# Side-chain swaps in a minibinder against peptide deformylase

The target is bacterial peptide deformylase.

Target sequence: MAIYQIVKIGDPILRDKAKPVTKFNTSLEKLLVNMADTMYDAEGVGLAAPQIGVSKRVVVIDVGEGLLELVNPQLIEVEGEETAPEGCLSIPGRQGNVKRASRVKVRYQDRTGREMTIEGEGLLARALQHEIDHLDGILFVDKLVKE

Starting binder sequence: LEELIRRAEDLFNQGRYRETIETLGIVIPRLMAHMSSFNDKMDLARLSNRLRRAVQAEDPARLAELVRELRRVAQ

Predicted complex (target, then binder):
Amino acid sequence: MAIYQIVKIGDPILRDKAKPVTKFNTSLEKLLVNMADTMYDAEGVGLAAPQIGVSKRVVVIDVGEGLLELVNPQLIEVEGEETAPEGCLSIPGRQGNVKRASRVKVRYQDRTGREMTIEGEGLLARALQHEIDHLDGILFVDKLVKE
Amino acid sequence: LEELIRRAEDLFNQGRYRETIETLGIVIPRLMAHMSSFNDKMDLARLSNRLRRAVQAEDPARLAELVRELRRVAQ
């Protein structure tokens, strides 16, 4: 178990496209555990692997209902829109309004490589979209609505 | 919701940690459904995460603090 330093805006890894995971092994299991521990220590509700210096398509989320571990997640459906404040552990002290789909469907793999699907709305929908953006080098400050 | 919070405390004091987490898992969504602010919902999500971790760590002092906070939110 390890708590990682969270990479801050300005580091080029946050702008890279993360690589898919192809091996579902003990290294992935350790990454997931370390990401979850890092997320909880920082009082976050989501964390993407690039935020700890790992350019892989791995995300952890917990919006108060338990830990979700998402490997190779893909948005496959989006519906509606909702504007609400977002912050990011990689951009401390910054918050701003971002428009997101209000409901999403995400296809992903669990830590064993099994295909999974989740539907999210509210906080979960927002967290899913926010964290998947990190995998493509997109930060919430790129999507701020006009004040 | 006070009945559920009391139930969760009783279960924790009896060492029934899985049931404690399950009972708190009923409280959190009900409180969140009555909130209109995303910042308030986010704060509740963080509190929920802290509650679950305090139960998992078997930390009665921390859980007592967090339950007091949960009661304030529930009022």
């Amino acid at each position: 178990m390890a708590i990682y330093q969270i990479v801050k805006i300005g580091d080029p890894i946050l702008r890279d496209k993360a690589k898919p995971v192809t091996k579902f092994n003990t290294s992935l299991e350790k990454l997931l555990v370390n990401m979850a521990d890092t997320m909880y220590d920082a009082e976050g509700v989501g964390l993407a692997a690039p935020q700890i210096g790992v350019s892989k398509r791995v995300v952890v989320i917990d919006v108060g209902e338990g830990l979700l571990e998402l490997v190779n997640p893909q948005l496959i459906e989006v519906e509606g829109e909702e504007t609400a404040p977002e912050g990011c552990l990689s951009i401390p002290g910054r918050q701003g309004n971002v428009k997101r789909a209000s409901r999403v469907k995400v296809r992903y793999q669990d830590r064993t490589g099994r295909e999974m699907t989740i539907e999210g709305e509210g906080l979960l929908a927002r967290a899913l979209q926010h964290e998947i953006d990190h995998l493509d080098g997109i930060l919430f400050v790129d999507k701020l609505v006009k004040e | 919701l006070e009945e559920l919070i009391r139930r969760a405390e009783d279960l924790f004091n009896q060492g029934r940690y899985r049931e404690t987490i399950e009972t708190l898992g009923i409280v959190i969504p009900r409180l969140m459904a009555h909130m209109s602010s995303f910042n308030d919902k986010m704060d509740l999500a963080r509190l929920s995460n802290r509650l679950r971790r305090a139960v998992q760590a078997e930390d009665p002092a921390r859980l007592a603090e967090l339950v007091r906070e949960l009661r304030r939110v529930a009022q």

All structures and outcomes described here are computed predictions, and none has been measured in an experiment.

## Ile28His

Ile28, on the binder's second helix, only grazes target Gly64. What happens when histidine takes its place?

The predicted effect is positive, and this candidate becomes the parent for the next swap. His28 rests against target Gly64, although binder Met32 and Lys41 lose contact with target Leu123 and binder Ser48 loses its hydrogen bond to the Gly64 backbone. The flat ring may suit the exposed backbone of a glycine better than branched isoleucine does.

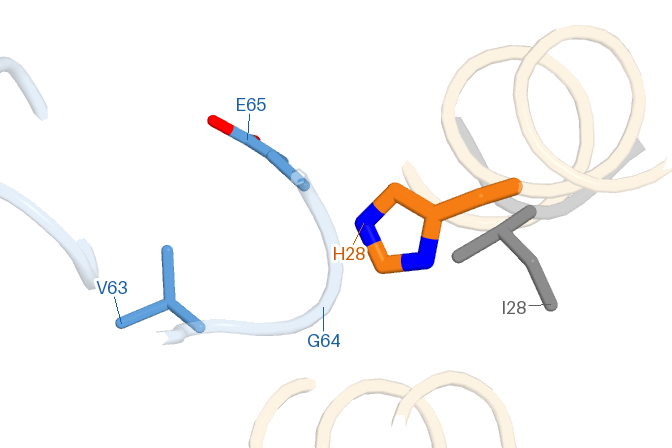
Ile28His near target Val63, Gly64 and Glu65, with the old side chain in gray, the new one in orange and target residues in blue. Here and below, any dashes link polar atoms that lie close in one sampled model; a bond that most other predictions lack is treated as absent in the text.

## Arg52Glu

On the binder's third helix, Arg52 forms a salt bridge with target Asp62 and a hydrogen bond to the backbone of target Gly64. How does glutamate fare here?

The modelled interaction gets much weaker, so the parent stays. Glu52 makes no lasting contact with the target. Reversing the charge probably turns attraction to Asp62 into repulsion.

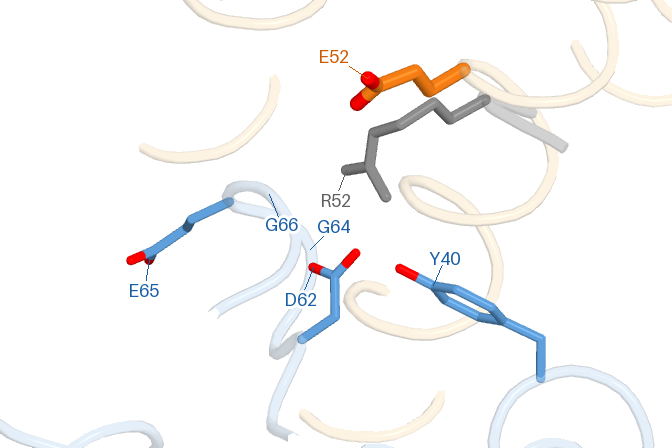
Arg52Glu beside target Tyr40, Asp62 and Gly64.

## His28Asn

Binder His28 lies against target Gly64. Can asparagine, also polar but smaller, do the same job?

The swap is predicted to diminish binding sharply and is dropped. Asn28 has no steady partner, and binder Arg52 loses its hydrogen bond to Gly64. Polarity alone seems insufficient at this position.

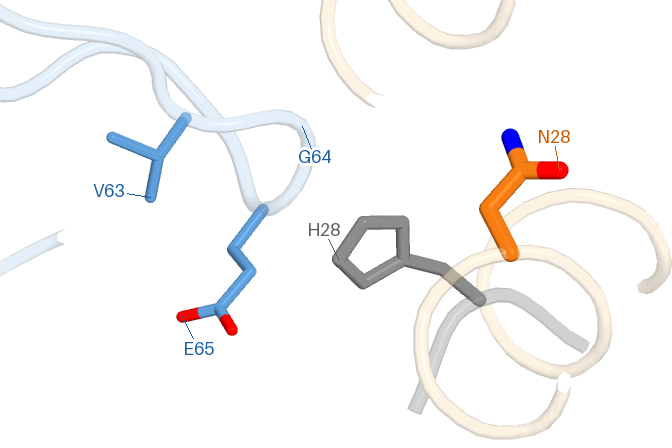
His28Asn with target Val63, Gly64 and Glu65.

## Asn49Glu

Binder Asn49 sits against target Tyr40 and Asp62 and hydrogen-bonds to the backbone of Asp62 and Gly64. What follows from changing it to glutamate?

The modelled interface deteriorates severely, and the parent is kept. The candidate cannot be placed reliably on the target, so its contacts are unknown. An amide can donate hydrogen bonds to backbone carbonyls, whereas a carboxylate cannot, and the added charge near Asp62 probably compounds the loss.

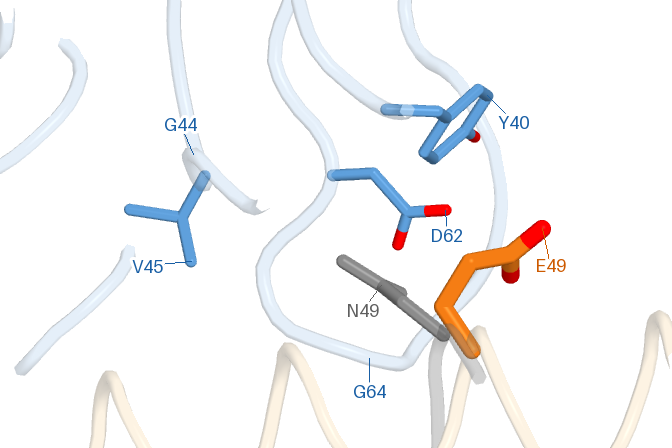
Asn49Glu among target Tyr40, Asp62 and Gly64.

## Asn39Glu + Ala45Tyr

In the binder's third helix, Asn39 brushes target Pro85 and Gln95, while Ala45 nestles against target Val63. What if they become glutamate and tyrosine, respectively?

Together they have a strongly negative predicted effect, and neither is retained. No dependable bound arrangement emerges. Tyrosine may be too large for the space beside Val63, but this pair cannot show which swap is responsible.

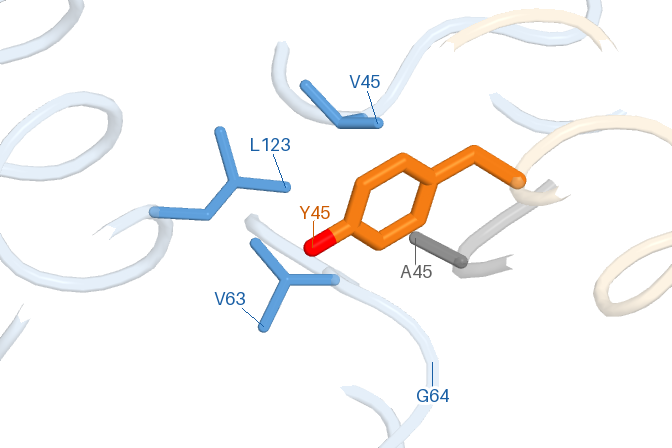
Ala45Tyr with target Val45, Val63, Gly64 and Leu123.

## Phe38Met

Binder Phe38, early in the third helix, touches target Glu82, Ala84, Gly122, Leu123 and Arg126. How does methionine compare with the aromatic ring?

Methionine is predicted to boost binding, making this candidate the parent. Met38 keeps the contacts with Ala84, Leu123 and Arg126, and binder Asn39 gains a hydrogen bond to target Gln95. A flexible nonpolar chain may fit this patch more comfortably and let its neighbour settle into place.

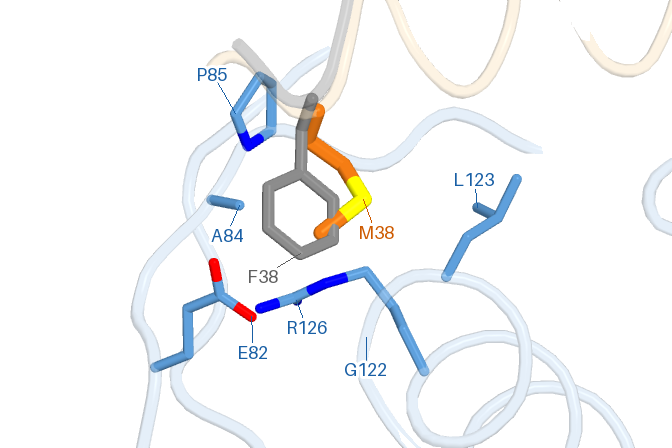
Phe38Met amid target Glu82, Ala84, Gly122, Leu123 and Arg126.

## Met42Phe

One helical turn along, binder Met42 contacts target Val45 and Leu123. Does phenylalanine make a difference?

The predicted effect is essentially neutral, and the parent keeps methionine. Phe42 touches Val45 but no longer Leu123. Either nonpolar side chain probably covers Val45 adequately.

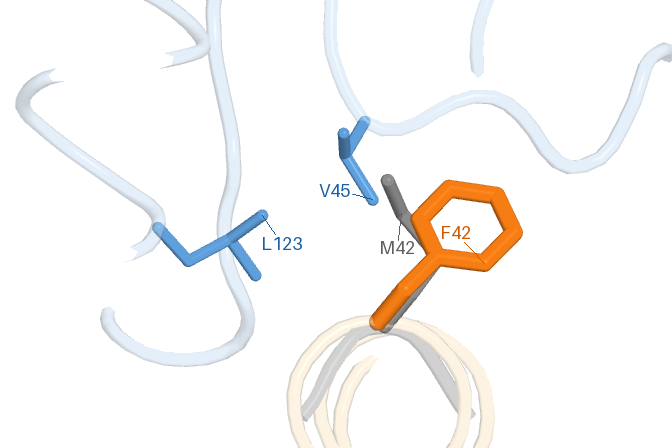
Met42Phe next to target Val45 and Leu123.

## Met38Tyr + Arg52Leu

Binder Met38 leans on target Ala84, Leu123 and Arg126, and binder Arg52 bonds with target Asp62 and the Gly64 backbone. What comes of tyrosine at 38 together with leucine at 52?

The modelled interaction gets far weaker, and both swaps are discarded. Tyr38 contacts target Ala84 and Pro85 and hydrogen-bonds to the Pro85 backbone, while Leu52 only skims target Tyr40 and Asp62. Binder His28 gains a hydrogen bond to the Gly64 backbone, but binder Asn39 loses its bond to target Gln95. The missing salt bridge is a plausible cause, though the shift away from Leu123 and Arg126 could also contribute.

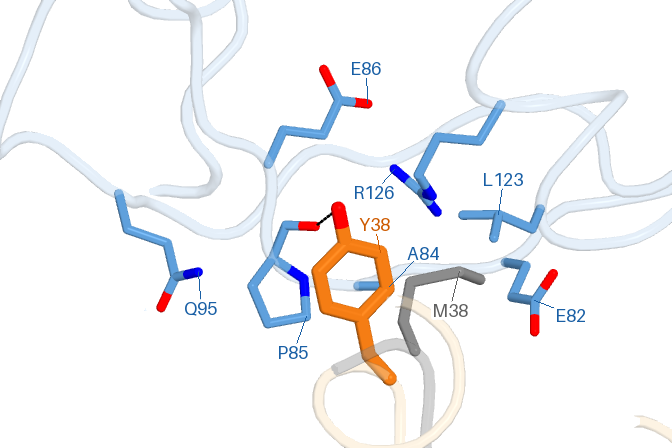
Met38Tyr with target Ala84, Pro85, Gln95, Leu123 and Arg126.

## His28Asn alongside Met38

In the current parent, binder His28 touches both Gly64 and Glu65 of the target. How does asparagine perform in this setting?

Once again the predicted effect is strongly negative, so histidine stays. Asn28 still meets Gly64 but loses Glu65. Since asparagine fares poorly with or without the Gly64 contact, the size and reach of the histidine ring probably matter.

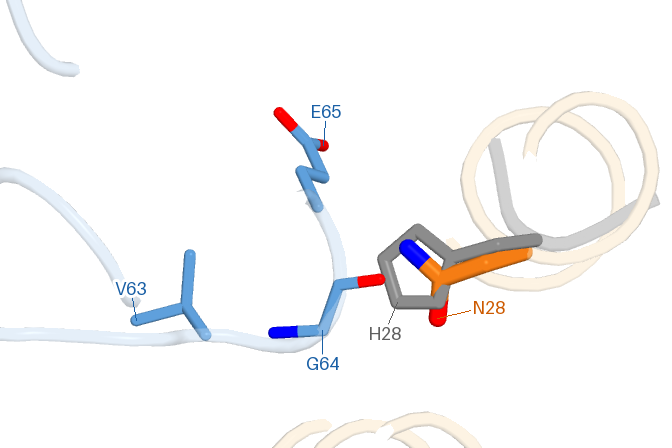
His28Asn beside target Val63, Gly64 and Glu65.

## Asn39Leu + Arg52Lys

Binder Asn39 hydrogen-bonds to target Gln95, and binder Arg52 engages target Asp62 and Gly64. What is the result of leucine at 39 and lysine at 52?

The modelled interaction stays about as strong, and the parent is unchanged. Leu39 rests on target Pro85, while Lys52 keeps the Asp62 salt bridge and hydrogen-bonds to target Tyr40. Elsewhere, binder Lys41 reaches target Leu123, binder Met42 leaves target Val45, and binder Asn49 loses its bond to Gly64. Gains and losses may cancel, with the conserved positive charge probably limiting the cost.

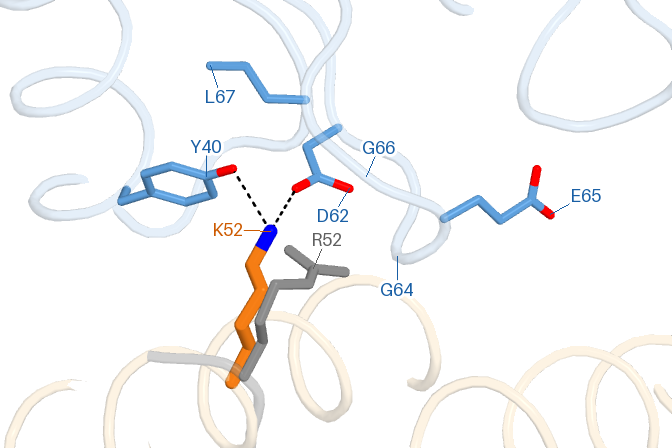
Arg52Lys near target Tyr40, Asp62 and Gly64.

## Arg46Val

Binder Arg46 lies along target Glu43 and hydrogen-bonds to its backbone. What does a short, branched valine do here?

Predicted binding hardly changes, and the swap is not adopted. Val46 touches Glu43 without the hydrogen bond, which suggests that this bond contributes little.

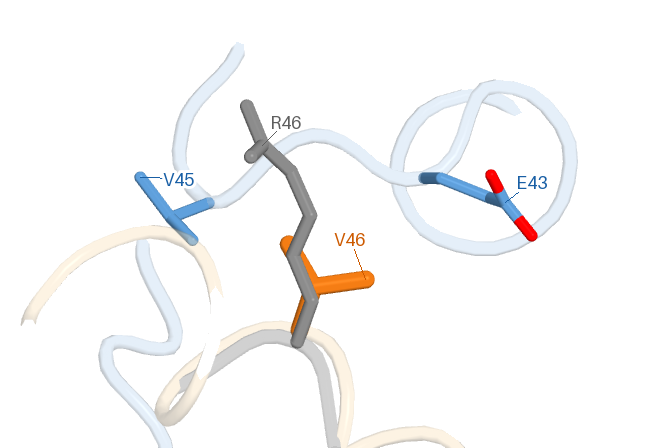
Arg46Val with target Glu43 and Val45.

## Arg46Ile

The parent still has Arg46 against target Glu43, bonded to its backbone. Does isoleucine, a little larger than valine, shift the balance?

The modelled interface holds roughly steady, and arginine remains. Ile46 makes only glancing contact with target Glu43 and Val45. This position appears tolerant while the rest of the interface is intact.

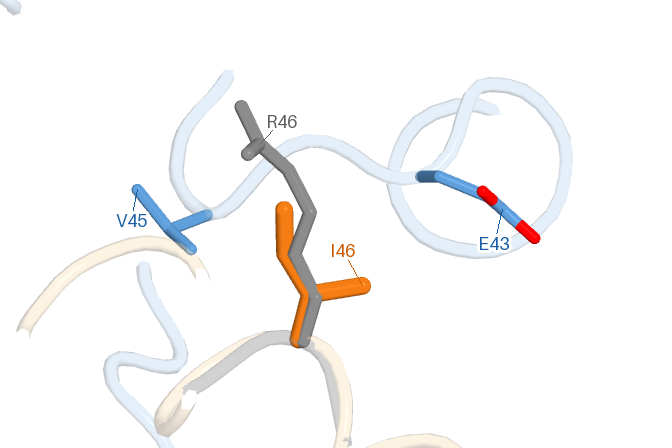
Arg46Ile with target Glu43 and Val45.

## Ala45Leu + Arg50Lys

Binder Ala45 contacts target Val63, and binder Arg50 forms a salt bridge with target Glu43. How does a candidate with leucine at 45 and lysine at 50 fare?

This pair is predicted to diminish binding greatly and is set aside. The binder's placement is too uncertain to assign contacts. Lysine preserves the charge, so crowding by leucine seems the likelier cause, although the pair alone cannot establish that.

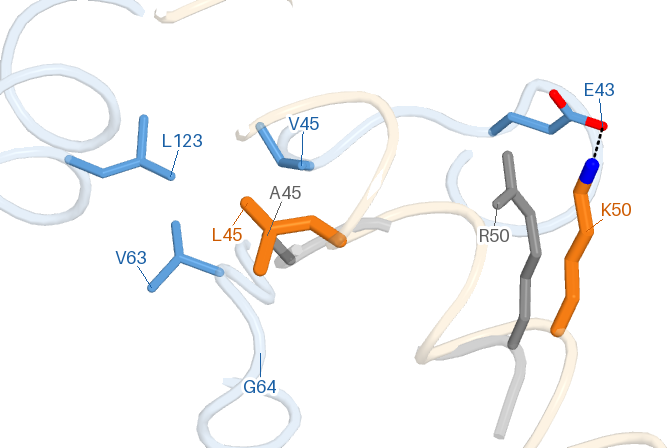
Ala45Leu + Arg50Lys with target Glu43, Val45, Val63 and Leu123.

## Pro29Ala + Arg50Lys

Pro29, in the binder's second helix, has no regular contact with the target, while binder Arg50 pairs with target Glu43. What happens with alanine at 29 and lysine at 50?

The modelled interface improves, and both swaps pass into the new parent. Ala29 likewise has no steady target partner, Lys50 keeps the salt bridge and also lies against Glu43, and binder His28 gains a hydrogen bond to target Glu65. Removing a proline may relax the helix and reposition the adjacent histidine, but the benefit cannot be assigned to either swap alone.

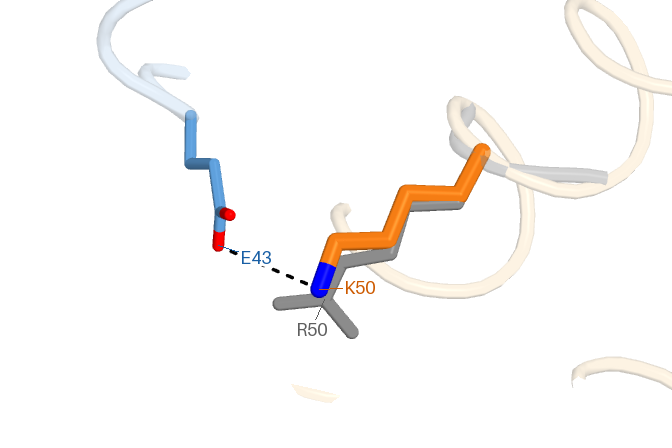
Arg50Lys beside target Glu43.

## Ala45Leu

The methyl group of binder Ala45 still sits against target Val63. What does leucine do as the only swap?

The modelled interface deteriorates badly, so alanine is kept. No reliable bound position is found. With Lys50 already in the parent, the loss belongs to leucine. The helix probably approaches Val63 too closely to admit a large side chain, which would also fit the earlier tyrosine candidate.

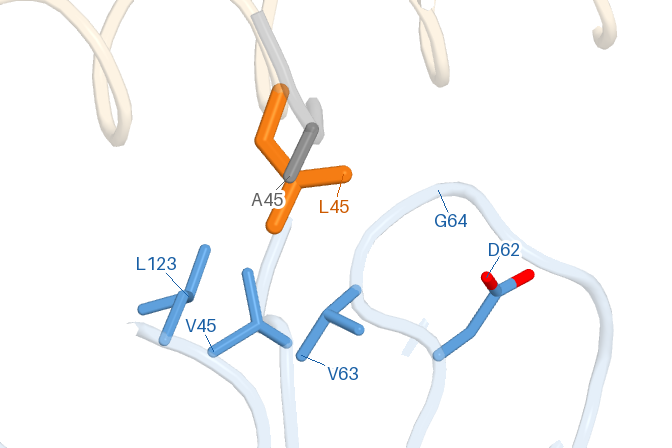
Ala45Leu among target Val45, Asp62, Val63 and Leu123.

## Arg52Leu

In this parent, binder Arg52 holds a salt bridge with target Asp62. How does leucine fare here without an accompanying swap?

The predicted effect is negative, and the parent stands. Leu52 scarcely reaches target Tyr40 and Asp62, while binder Arg53 gains a salt bridge with target Asp37. That new pairing apparently falls short of replacing the one with Asp62.

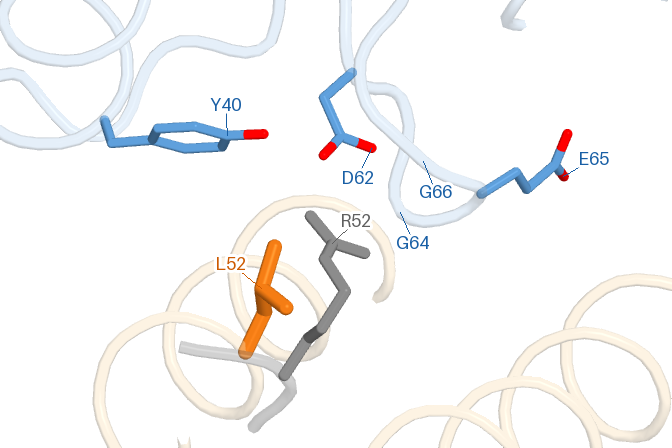
Arg52Leu near target Tyr40, Asp62 and Gly64.

## Arg46Ala + Arg53Ala

Binder Arg46 touches target Glu43 and bonds to its backbone, and binder Arg53 rests on target Tyr40. What if both are shortened to alanine?

The modelled interaction gets much weaker, and neither swap is kept. Ala46 just brushes Glu43, and Ala53 has no stable contact. The earlier tolerance at 46 points toward the lost Tyr40 contact as the cause. However, alanine is smaller than valine or isoleucine, and removing two positive charges near an acidic surface may also matter.

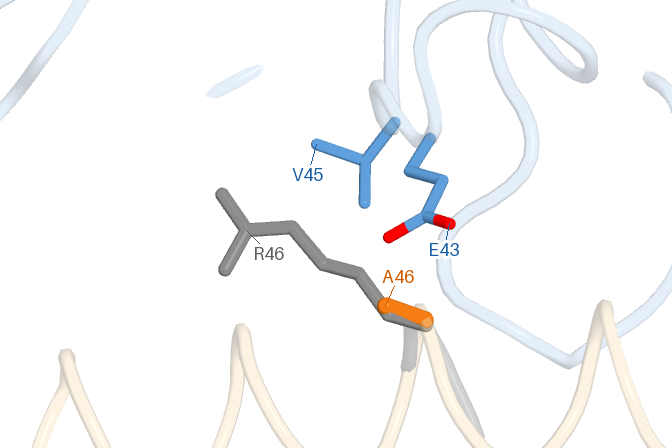
Arg46Ala with target Glu43 and Val45.

## Ile28His + Pro29Ala + Phe38Met + Arg50Lys

The best candidate overall carries these four swaps. Its modelled interaction is far stronger than that of the starting binder, and its interface is predicted with confidence.

Final binder sequence: LEELIRRAEDLFNQGRYRETIETLGIVHARLMAHMSSMNDKMDLARLSNKLRRAVQAEDPARLAELVRELRRVAQ

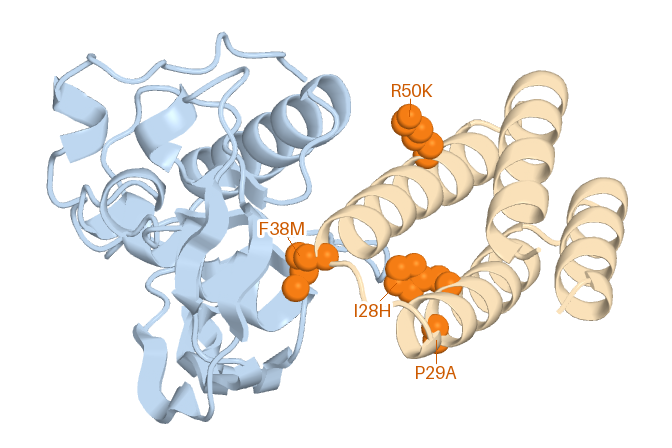
The whole final complex, with the target in pale blue, the binder in pale orange and the side chains that differ from the start as orange spheres.

The predictions favor a binder whose third helix lies close against the target loop from Asp62 to Glu65. That calls for a small alanine at binder position 45 facing target Val63, an asparagine at 49 to hydrogen-bond with the loop backbone, and a positive side chain at 52 for target Asp62. From the second helix, histidine at 28 is preferred against target Gly64 and Glu65.

Around this core, the favored binder has a flexible methionine at 38 against target Ala84, Leu123 and Arg126, and methionine or phenylalanine at 42 over target Val45. Binder Lys50, favored jointly with Ala29, pairs with target Glu43, and binder Arg53 covers target Tyr40. Binder position 46 accepts arginine, valine or isoleucine.

On the binder, the predictions argue against bulk at 45, glutamate at 49 or 52, leucine at 52, asparagine at 28, and trimming both 46 and 53 to alanine.